Mutations in a nanobody designed against suppressor of cytokine signaling 2

The target was suppressor of cytokine signaling 2 from Nematostella vectensis, possibly just one domain of it: MLPSPTVNRAHWDKSTVVGPVLDTLRQSGFYWRGITKEQADIILRSCDMGAFIIRDSSSPNFLFTLSVRTVFGVTNIRIAMDRGRFSLESIDNENSEGPSFKCVVHLIYYYVKNSRHSERHLEDNYLRREPTKYKLYLGRPIYGAVSSLQHLCRRSINKQMRPNGVYALPIPAKLKIYISNYQYPI

The binder was a nanobody with this starting sequence: DVQLQESGGGSVQAGGSLTLSCTASGLIFGNALMGWYRQAPGKERELIATILPNGIPGYKDSVQGRFIITRDNTGDNTKSTVTLQMNRLKPEDTAVYYCNTLELPGQERTWGQGTRVTVSS

Predicted complex (target, then binder):
């Protein structure tokens, strides 16, 4: 039977499915728990294009919303959850199947990475024709919380290394475990 | 642990200017996103301006172009001063003004006494 997810944010920490997702989001530093759509607009309006945050969704049927500075101002994209996987709502209407992931930070990194790939064609993308394609550009997150030095180092290591490269490092096992718990450069 | 102190309120005629100041202490405030809020009588407290640790400001539409938020992070002593320069004040700006963070790690925010601004016609 198809699930009818009406999700109440008050139960997030107790869910075996959502709890690990929330833990990873909290570590990211760009999950702005409890801010409103209006507050996100205030924060992002003057930022560079592609600046973004994740916040709780104001819609009762969604857990999270991605707020991002685009050429049109601040755009809010709900993050759909289906069978424990997350995707951006209605971002790829023309091509149907946007990606889904079991981790929201993974989903966001996919789009950040794709945006960097698109930057290799900057001359064409800077033309005033970019809006006609309606492609999402994610550049840099806005970090709200001060990340620990350890987390900043972990992000830096993840930026430099291939997946699973940490296992080959001549460092203590505790540090390998710590780095493995968050494998994103953002 | 976190100490917030708002000052600079007062009475002014429409069209006038006031400068509000917020002094905050503690490591989190020196590197936190800070905001100014206001609460008019009978209304909810609303965020009107933000400032990132790197100095990038944000404004609610109702104050854009009239208010200027700045910060001075002389972080050698873990103190931060956040300033709200309010120009071309209107009677609708009459409120108690508060400063605070927008995100506190796992804790409920504590509000100061605020500073009252009254703008007469």
């Amino acid at each position: 039977m198809l699930p009818s997810p009406t999700v109440n944010r008050a139960h997030w920490d107790k869910s075996t499915v959502v709890g690990p997702v929330l833990d990873t989001l909290r570590q990211s530093g760009f999950y702005w728990r409890g801010i409103t759509k209006e507050q996100a607009d205030i924060i992002l309006r003057s930022c560079d294009m592609g600046a973004f945050i994740i916040r709780d969704s104001s819609s009762p049927n969604f857990l999270f919303t991605l707020s991002v500075r685009t050429v049109f101002g601040v755009t809010n994209i709900r993050i759909a959850m289906d069978r424990g996987r997350f995707s951006l709502e209605s971002i790829d209407n023309e091509n149907s199947e946007g990606p889904s992931f079991k981790c929201v930070v993974h989903l966001i990194y996919y789009y950040v990475k794709n945006s960097r790939h698109s930057e290799r064609h900057l001359e064409d993308n800077y033309l005033r024709r970019e809006p006609t394609k309606y492609k999402l550009y994610l550049g840099r997150p806005i970090y709200g919380a001060v990340s620990s030095l350890q987390h900043l180092c972990r992000r830096s290591i993840n930026k430099q290394m291939r997946p699973n490269g940490v296992y080959a490092l001549p460092i203590p096992a505790k540090l390998k475990i710590y780095i493995s718990n968050y494998q994103y450069p953002i | 642990d976190v100490q917030l102190q708002e000052s600079g309120g007062g009475s002014v005629q429409a069209g006038g200017s006031l400068t509000l100041s917020c002094t905050a202490s503690g490591l989190i405030f020196g590197n936190a996103l800070m905001g100014w809020y206001r609460q008019a009588p009978g209304k909810e407290r609303e965020l009107i301006a933000t400032i990132l640790p790197n100095g990038i400001p944000g404004y609610k539409d109702s104050v854009q172009g009239r208010f200027i938020i700045t910060r001075d992070n002389t972080g050698d002593n873990t103190k931060s001063t956040v300033t709200l320069q309010m120009n071309r004040l209107k009677p609708e700006d009459t409120a108690v003004y508060y400063c605070n963070t927008l995100e506190l790690p796992g804790q409920e925010r504590t509000w100061g006494q605020g500073t009252r601004v009254t703008v007469s016609s």

The site combined a helical stretch of the target, carrying hydrophobic I42 and I43 between charged E38 and R45, with loops around W32 and V146. At the start, binder L47 and T50 lay against target I42, binder L33 and L102 met I43, and binder K60 and D61 formed salt bridges with E38 and R45, respectively.

Residues are numbered sequentially along each chain, without an antibody numbering scheme, and CDR1, CDR2 and CDR3 are the binder's variable loops. Each mutant was compared with the parent, meaning the best design up to that point. All structures and outcomes were predictions, and none was checked by experiment.

The first mutant changed G to R at position 58, in CDR2, and ranked far lower. The glycine had only grazed target I42, and with arginine the binder could not be placed reliably. A long, charged side chain was probably hard to accommodate so near a hydrophobic part of the helix.

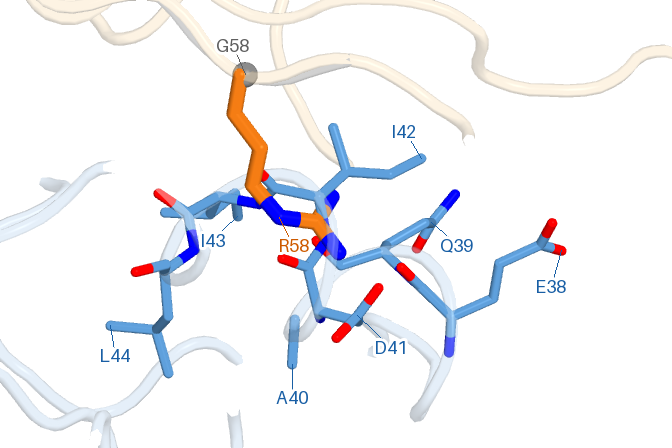
G to R at binder position 58, with the old side chain gray, the new one orange and target residues, including Q39, I42 and I43, blue. These views use one predicted model apiece and draw its polar contacts as dashes; the text goes by what most predictions agree on, which may be fewer bonds.

Changing F to S at position 29, in CDR1, was favored by the calculation, and this mutant became the parent. Neither residue held a steady contact with the target, but the binder shifted its pose. Binder N31 gained packing on target A145, and binder L47 on E38. Binder L33 moved from W32 and I43 to I35, while binder L52 left I142 and now lay against W32 and I43. The benefit therefore seems indirect, perhaps through a change in how CDR1 settled without the aromatic ring.

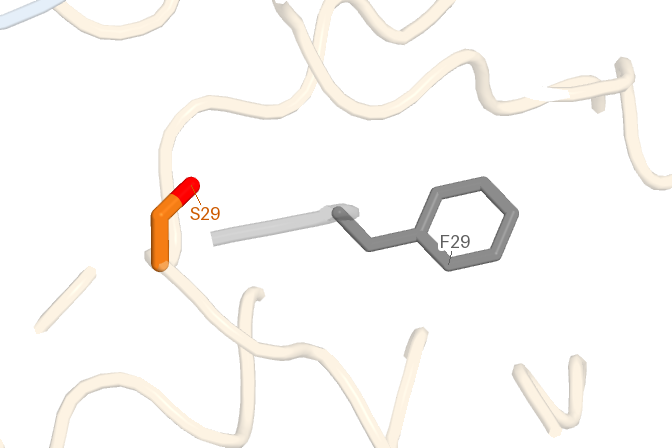
F to S at binder position 29, with no target residue near enough to draw.

With L to F at position 52, in CDR2, computed binding went down sharply. Leucine had rested on target W32 and I43, whereas the phenylalanine mutant had no trustworthy pose. Both side chains are hydrophobic, so the likely problem was shape: a broad, rigid ring may not fit where a branched chain did.

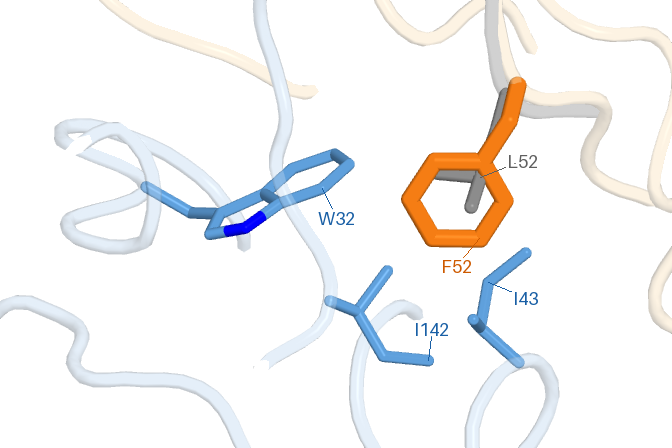
L to F at binder position 52, beside target W32, I43 and I142.

The mutation I to D at position 56, also in CDR2, ranked much worse. Isoleucine had made only glancing contact with target I43 and S46, yet the mutant gave no dependable model of the complex. Losing so little packing hardly explains the result. The cost of partly burying a negative charge at the interface edge is one possibility.

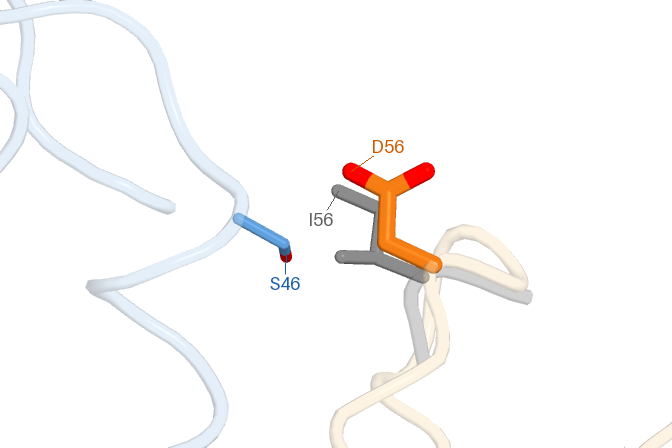
I to D at binder position 56, near target S46.

A CDR2 double mutant, G to R at position 58 and Y to L at position 59, was strongly disfavored. In the parent, G58 brushed target I42 and I43, and Y59 brushed I42 and R45. The mutant's placement was uncertain. Arginine at 58 had already been damaging alone in the starting design and may have sufficed here, so little could be learned about the leucine.

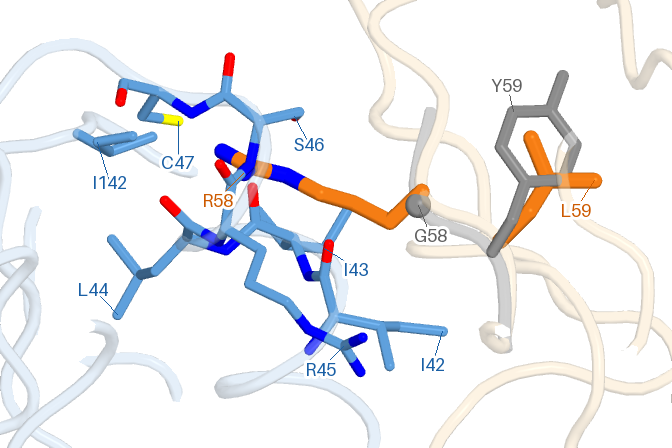
G to R at binder position 58 and Y to L at 59, with target residues including I42, I43 and R45.

Next came T to F at position 50, in CDR2, which ranked far below the parent. Threonine had sat directly on target I42 and I43, and the calculation found no convincing arrangement with phenylalanine. A compact residue pressed against a helix may leave too little room for a ring to replace it.

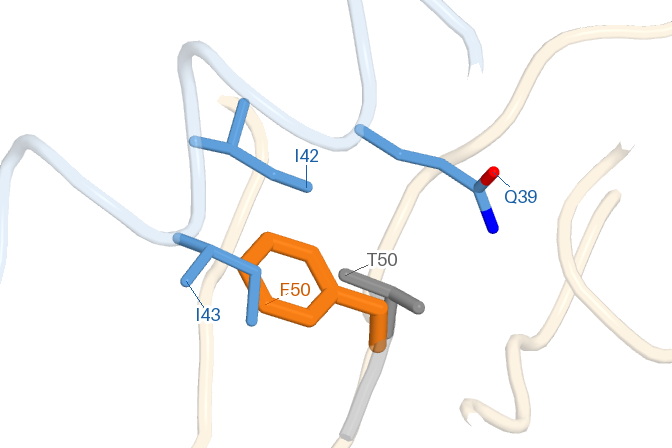
T to F at binder position 50, facing target Q39, I42 and I43.

The CDR2 mutation P to V at position 53 brought a large fall in computed binding. Proline had scarcely reached target G144, and the valine mutant could not be positioned with confidence. Because proline restricts the backbone, its value may have lain in shaping the loop that presented neighboring binder L52.

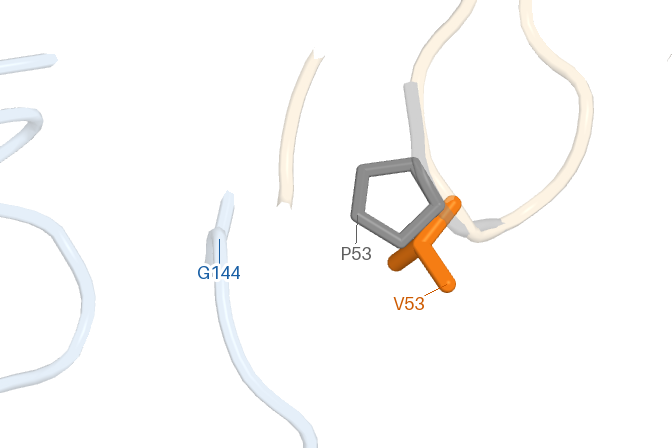
P to V at binder position 53, near target G144.

Changing T to P at position 50 ranked much lower. Threonine's packing on target I42 and I43 gave way to an unreliable pose. Bulk was an unlikely cause this time. Proline lacks a backbone NH and fits poorly in most beta strands, so it may have distorted the surface that met the target helix.

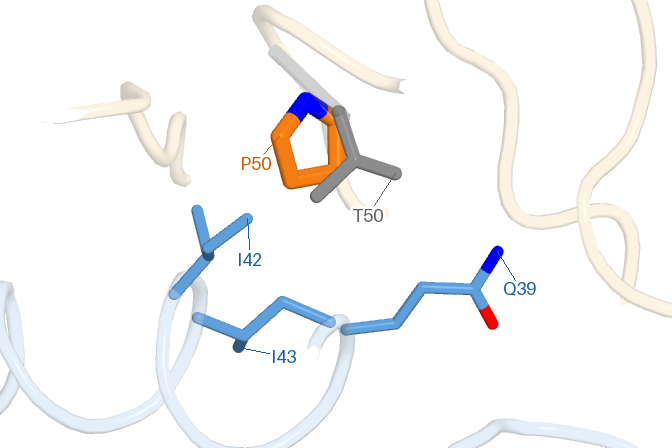
T to P at binder position 50, with target Q39, I42 and I43.

The mutant with L to P at position 52 was heavily disfavored. It gave up the leucine that had covered target W32 and I43, and no clear binding mode emerged. Proline has less reach and could also bend CDR2. Together with the phenylalanine result, this suggested that hydrophobicity alone was not enough at this position.

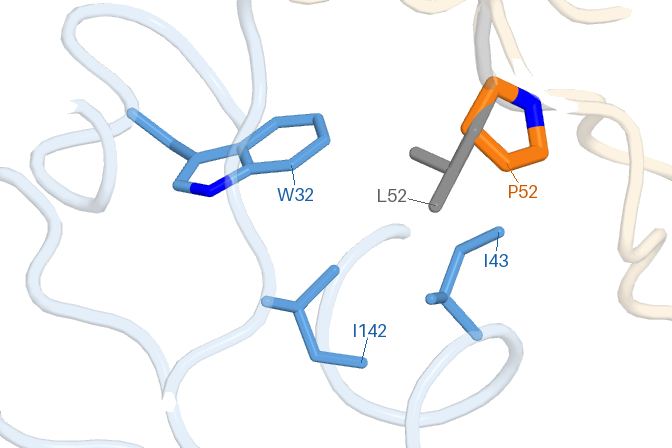
L to P at binder position 52, with target W32, I43 and I142.

In CDR3, Q to G at position 107 ranked higher and was carried forward. Glutamine had made no lasting contact, while glycine lightly touched target R33. The clearer changes lay elsewhere: binder L33 regained its packing on target W32 and I43, and binder L102 gained packing on I35. Glycine has no side chain and permits unusual backbone angles, which may have let CDR3 settle and brought these leucines closer to the hydrophobic patch.

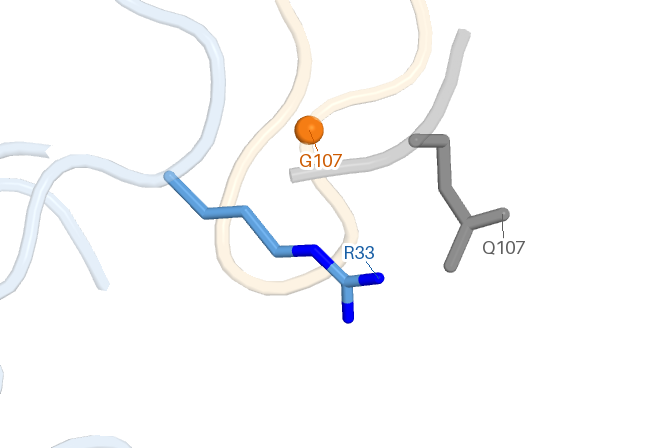
Q to G at binder position 107, near target R33.

The adjacent mutation, G to T at position 106, left computed binding about the same and was not kept. Both residues merely skimmed target R33. This CDR3 position apparently had room for a small polar side chain but little for it to do.

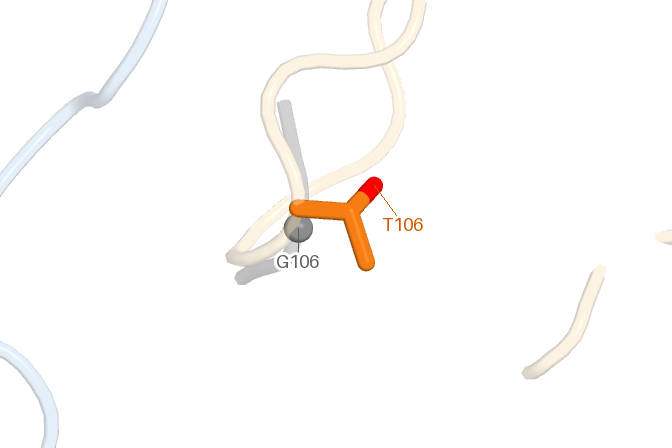
G to T at binder position 106, with no target residue within drawing range.

Combining T to W at position 50 with P to Q at position 57 ranked far worse. In the parent, T50 packed against target I42 and I43, and the backbone of P57 hydrogen-bonded to target S46. The mutant yielded no credible pose. Crowding by tryptophan would agree with the earlier phenylalanine result, but losing the proline might also have loosened CDR2, and the effects could not be separated.

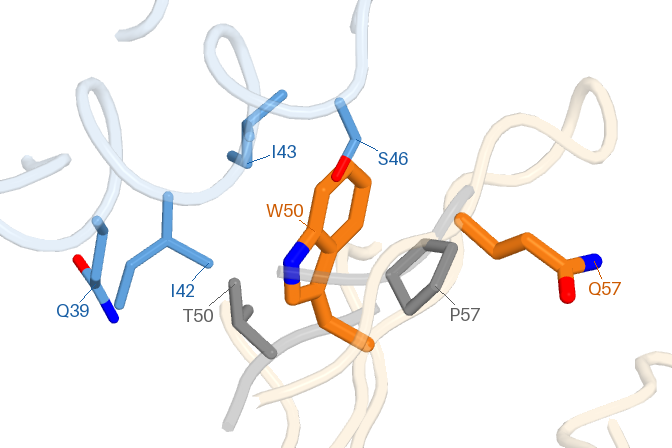
T to W at binder position 50 and P to Q at 57, with target Q39, I42, I43 and S46.

With I to S at position 56, the ranking hardly moved, and the parent was retained. Isoleucine's faint contact with target S46 disappeared, as did the hydrogen bond from the binder P57 backbone to S46. Neither seemed essential. That a small, neutral polar residue was tolerated supported the idea that aspartate's charge had been the trouble earlier.

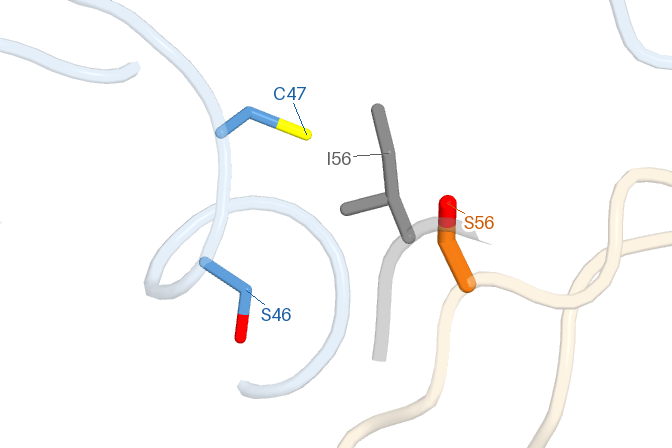
I to S at binder position 56, beside target S46 and C47.

Two CDR3 mutations, P to R at position 105 and G to T at position 106, sent computed binding up, and both entered the parent. Proline had only brushed target R33 and A145. Arginine packed on A145 and hydrogen-bonded to the backbone of V146, roles that suit its long aliphatic stem and polar tip. Binder T106 stayed in light contact with R33. Binder L104 also gained a backbone-to-backbone hydrogen bond with target R33, although binder L33 lost its packing on W32. Since threonine alone had made no difference in the same parent, arginine was the likelier source of the gain, though it may have needed its new neighbor.

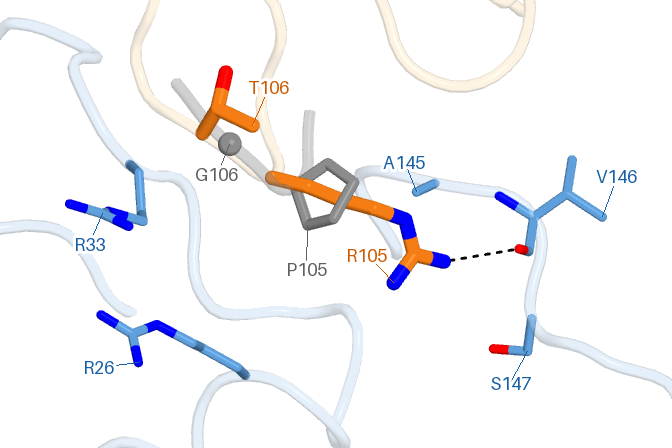
P to R at binder position 105 and G to T at 106, with target residues including R33, A145 and V146.

The mutation G to Q at position 107 restored the starting residue and ranked lower. Glycine had grazed target R33 and G34, and glutamine packed more fully on R33. However, binder L104 lost its backbone hydrogen bond to R33, and binder R105 lost its packing on target A145. A local contact thus appeared to cost more along the loop than it gained, and glycine stayed.

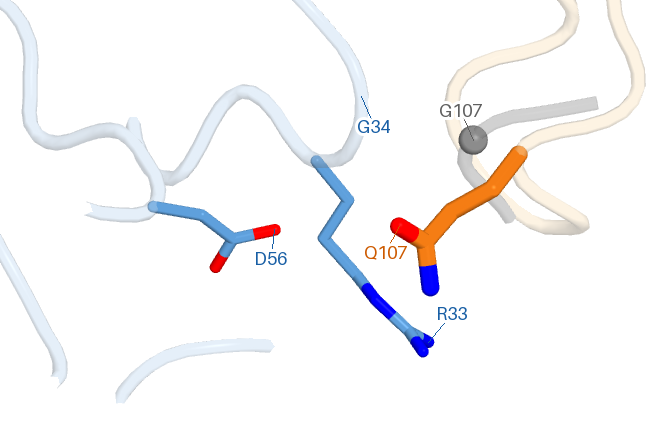
G to Q at binder position 107, with the target's R33, G34 and D56.

Pairing I to R at position 56 with R to Q at position 109 was disfavored by the calculation. At 56, arginine packed on target C47, where isoleucine had just skirted S46 and C47. In CDR3, R109 had hydrogen-bonded to target Q39 and the backbone of G34, and the shorter glutamine kept no steady contact. Losing those bonds is a plausible cause, but neither mutation was tested alone.

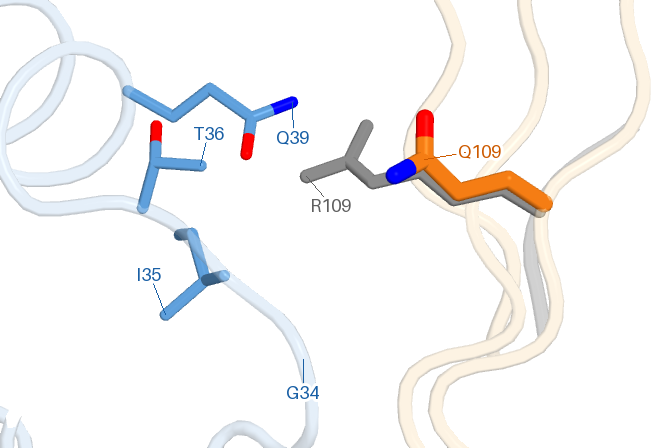
R to Q at binder position 109, near target G34, I35, T36 and Q39.

A mutant carrying T to I at position 50 and G to V at position 58 ranked about level with the parent and was not adopted. Isoleucine kept the packing on target I42 and I43 and added Q39. Valine packed on I42, which glycine had only grazed, and the binder T106 backbone gained a hydrogen bond to target R33. In exchange, binder L47 lost its packing on I42, and the backbones of binder P57 and Y59 lost their bonds to target S46 and R45. Modest branched side chains apparently fitted, at least together, with gains and losses roughly cancelling.

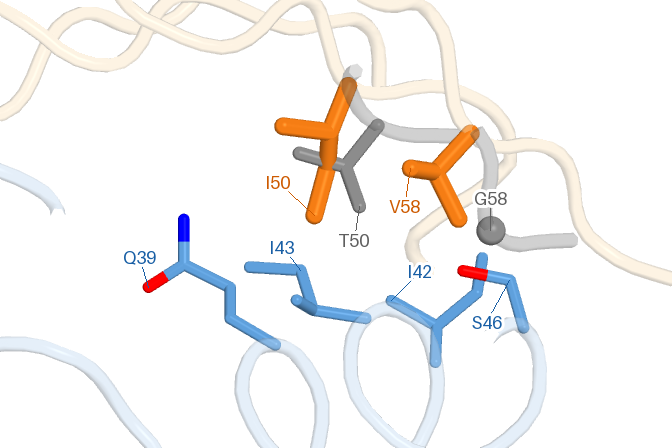
T to I at binder position 50 and G to V at 58, with target Q39, I42, I43 and S46.

The best design overall carried F to S at position 29, P to R at position 105, G to T at position 106 and Q to G at position 107. It ranked far higher than the start, and its interface was predicted with confidence.

Its sequence was: DVQLQESGGGSVQAGGSLTLSCTASGLISGNALMGWYRQAPGKERELIATILPNGIPGYKDSVQGRFIITRDNTGDNTKSTVTLQMNRLKPEDTAVYYCNTLELRTGERTWGQGTRVTVSS

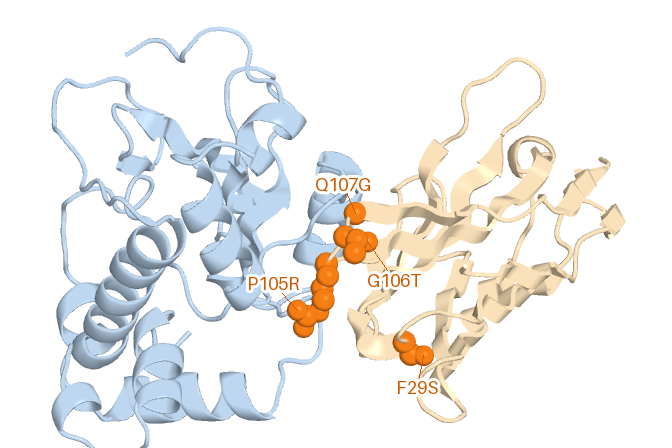
The whole final complex, with the target pale blue, the binder pale orange and side chains that differ from the start as orange spheres.

Against this target, the predictions favored a closely fitted, largely aliphatic center. Binder L33, L47, T50, L52, L102 and L104 together covered target W32, I35, I42 and I43. Position 52 did best with leucine, and position 50 suited a compact branched residue, either threonine or, alongside V58, isoleucine.

Polar contacts surrounded that center in the model. Binder K60 and D61 matched the charges of target E38 and R45, binder Y37 and R109 hydrogen-bonded to Q39, and binder N31 and R105 bonded to the backbone of V146. Of these positions, only 105 and 109 were varied, each in a double mutant, and the designs with arginine ranked better. Serine at 29 and glycine at 107 were also favored, apparently because they let other residues make better contact.

The predictions argued against aromatic rings or proline at binder positions 50 and 52, valine in place of P53, aspartate at 56 and arginine at 58. They favored keeping the CDR2 surface compact against the target helix while letting CDR3 reach the backbone of the neighboring target loops.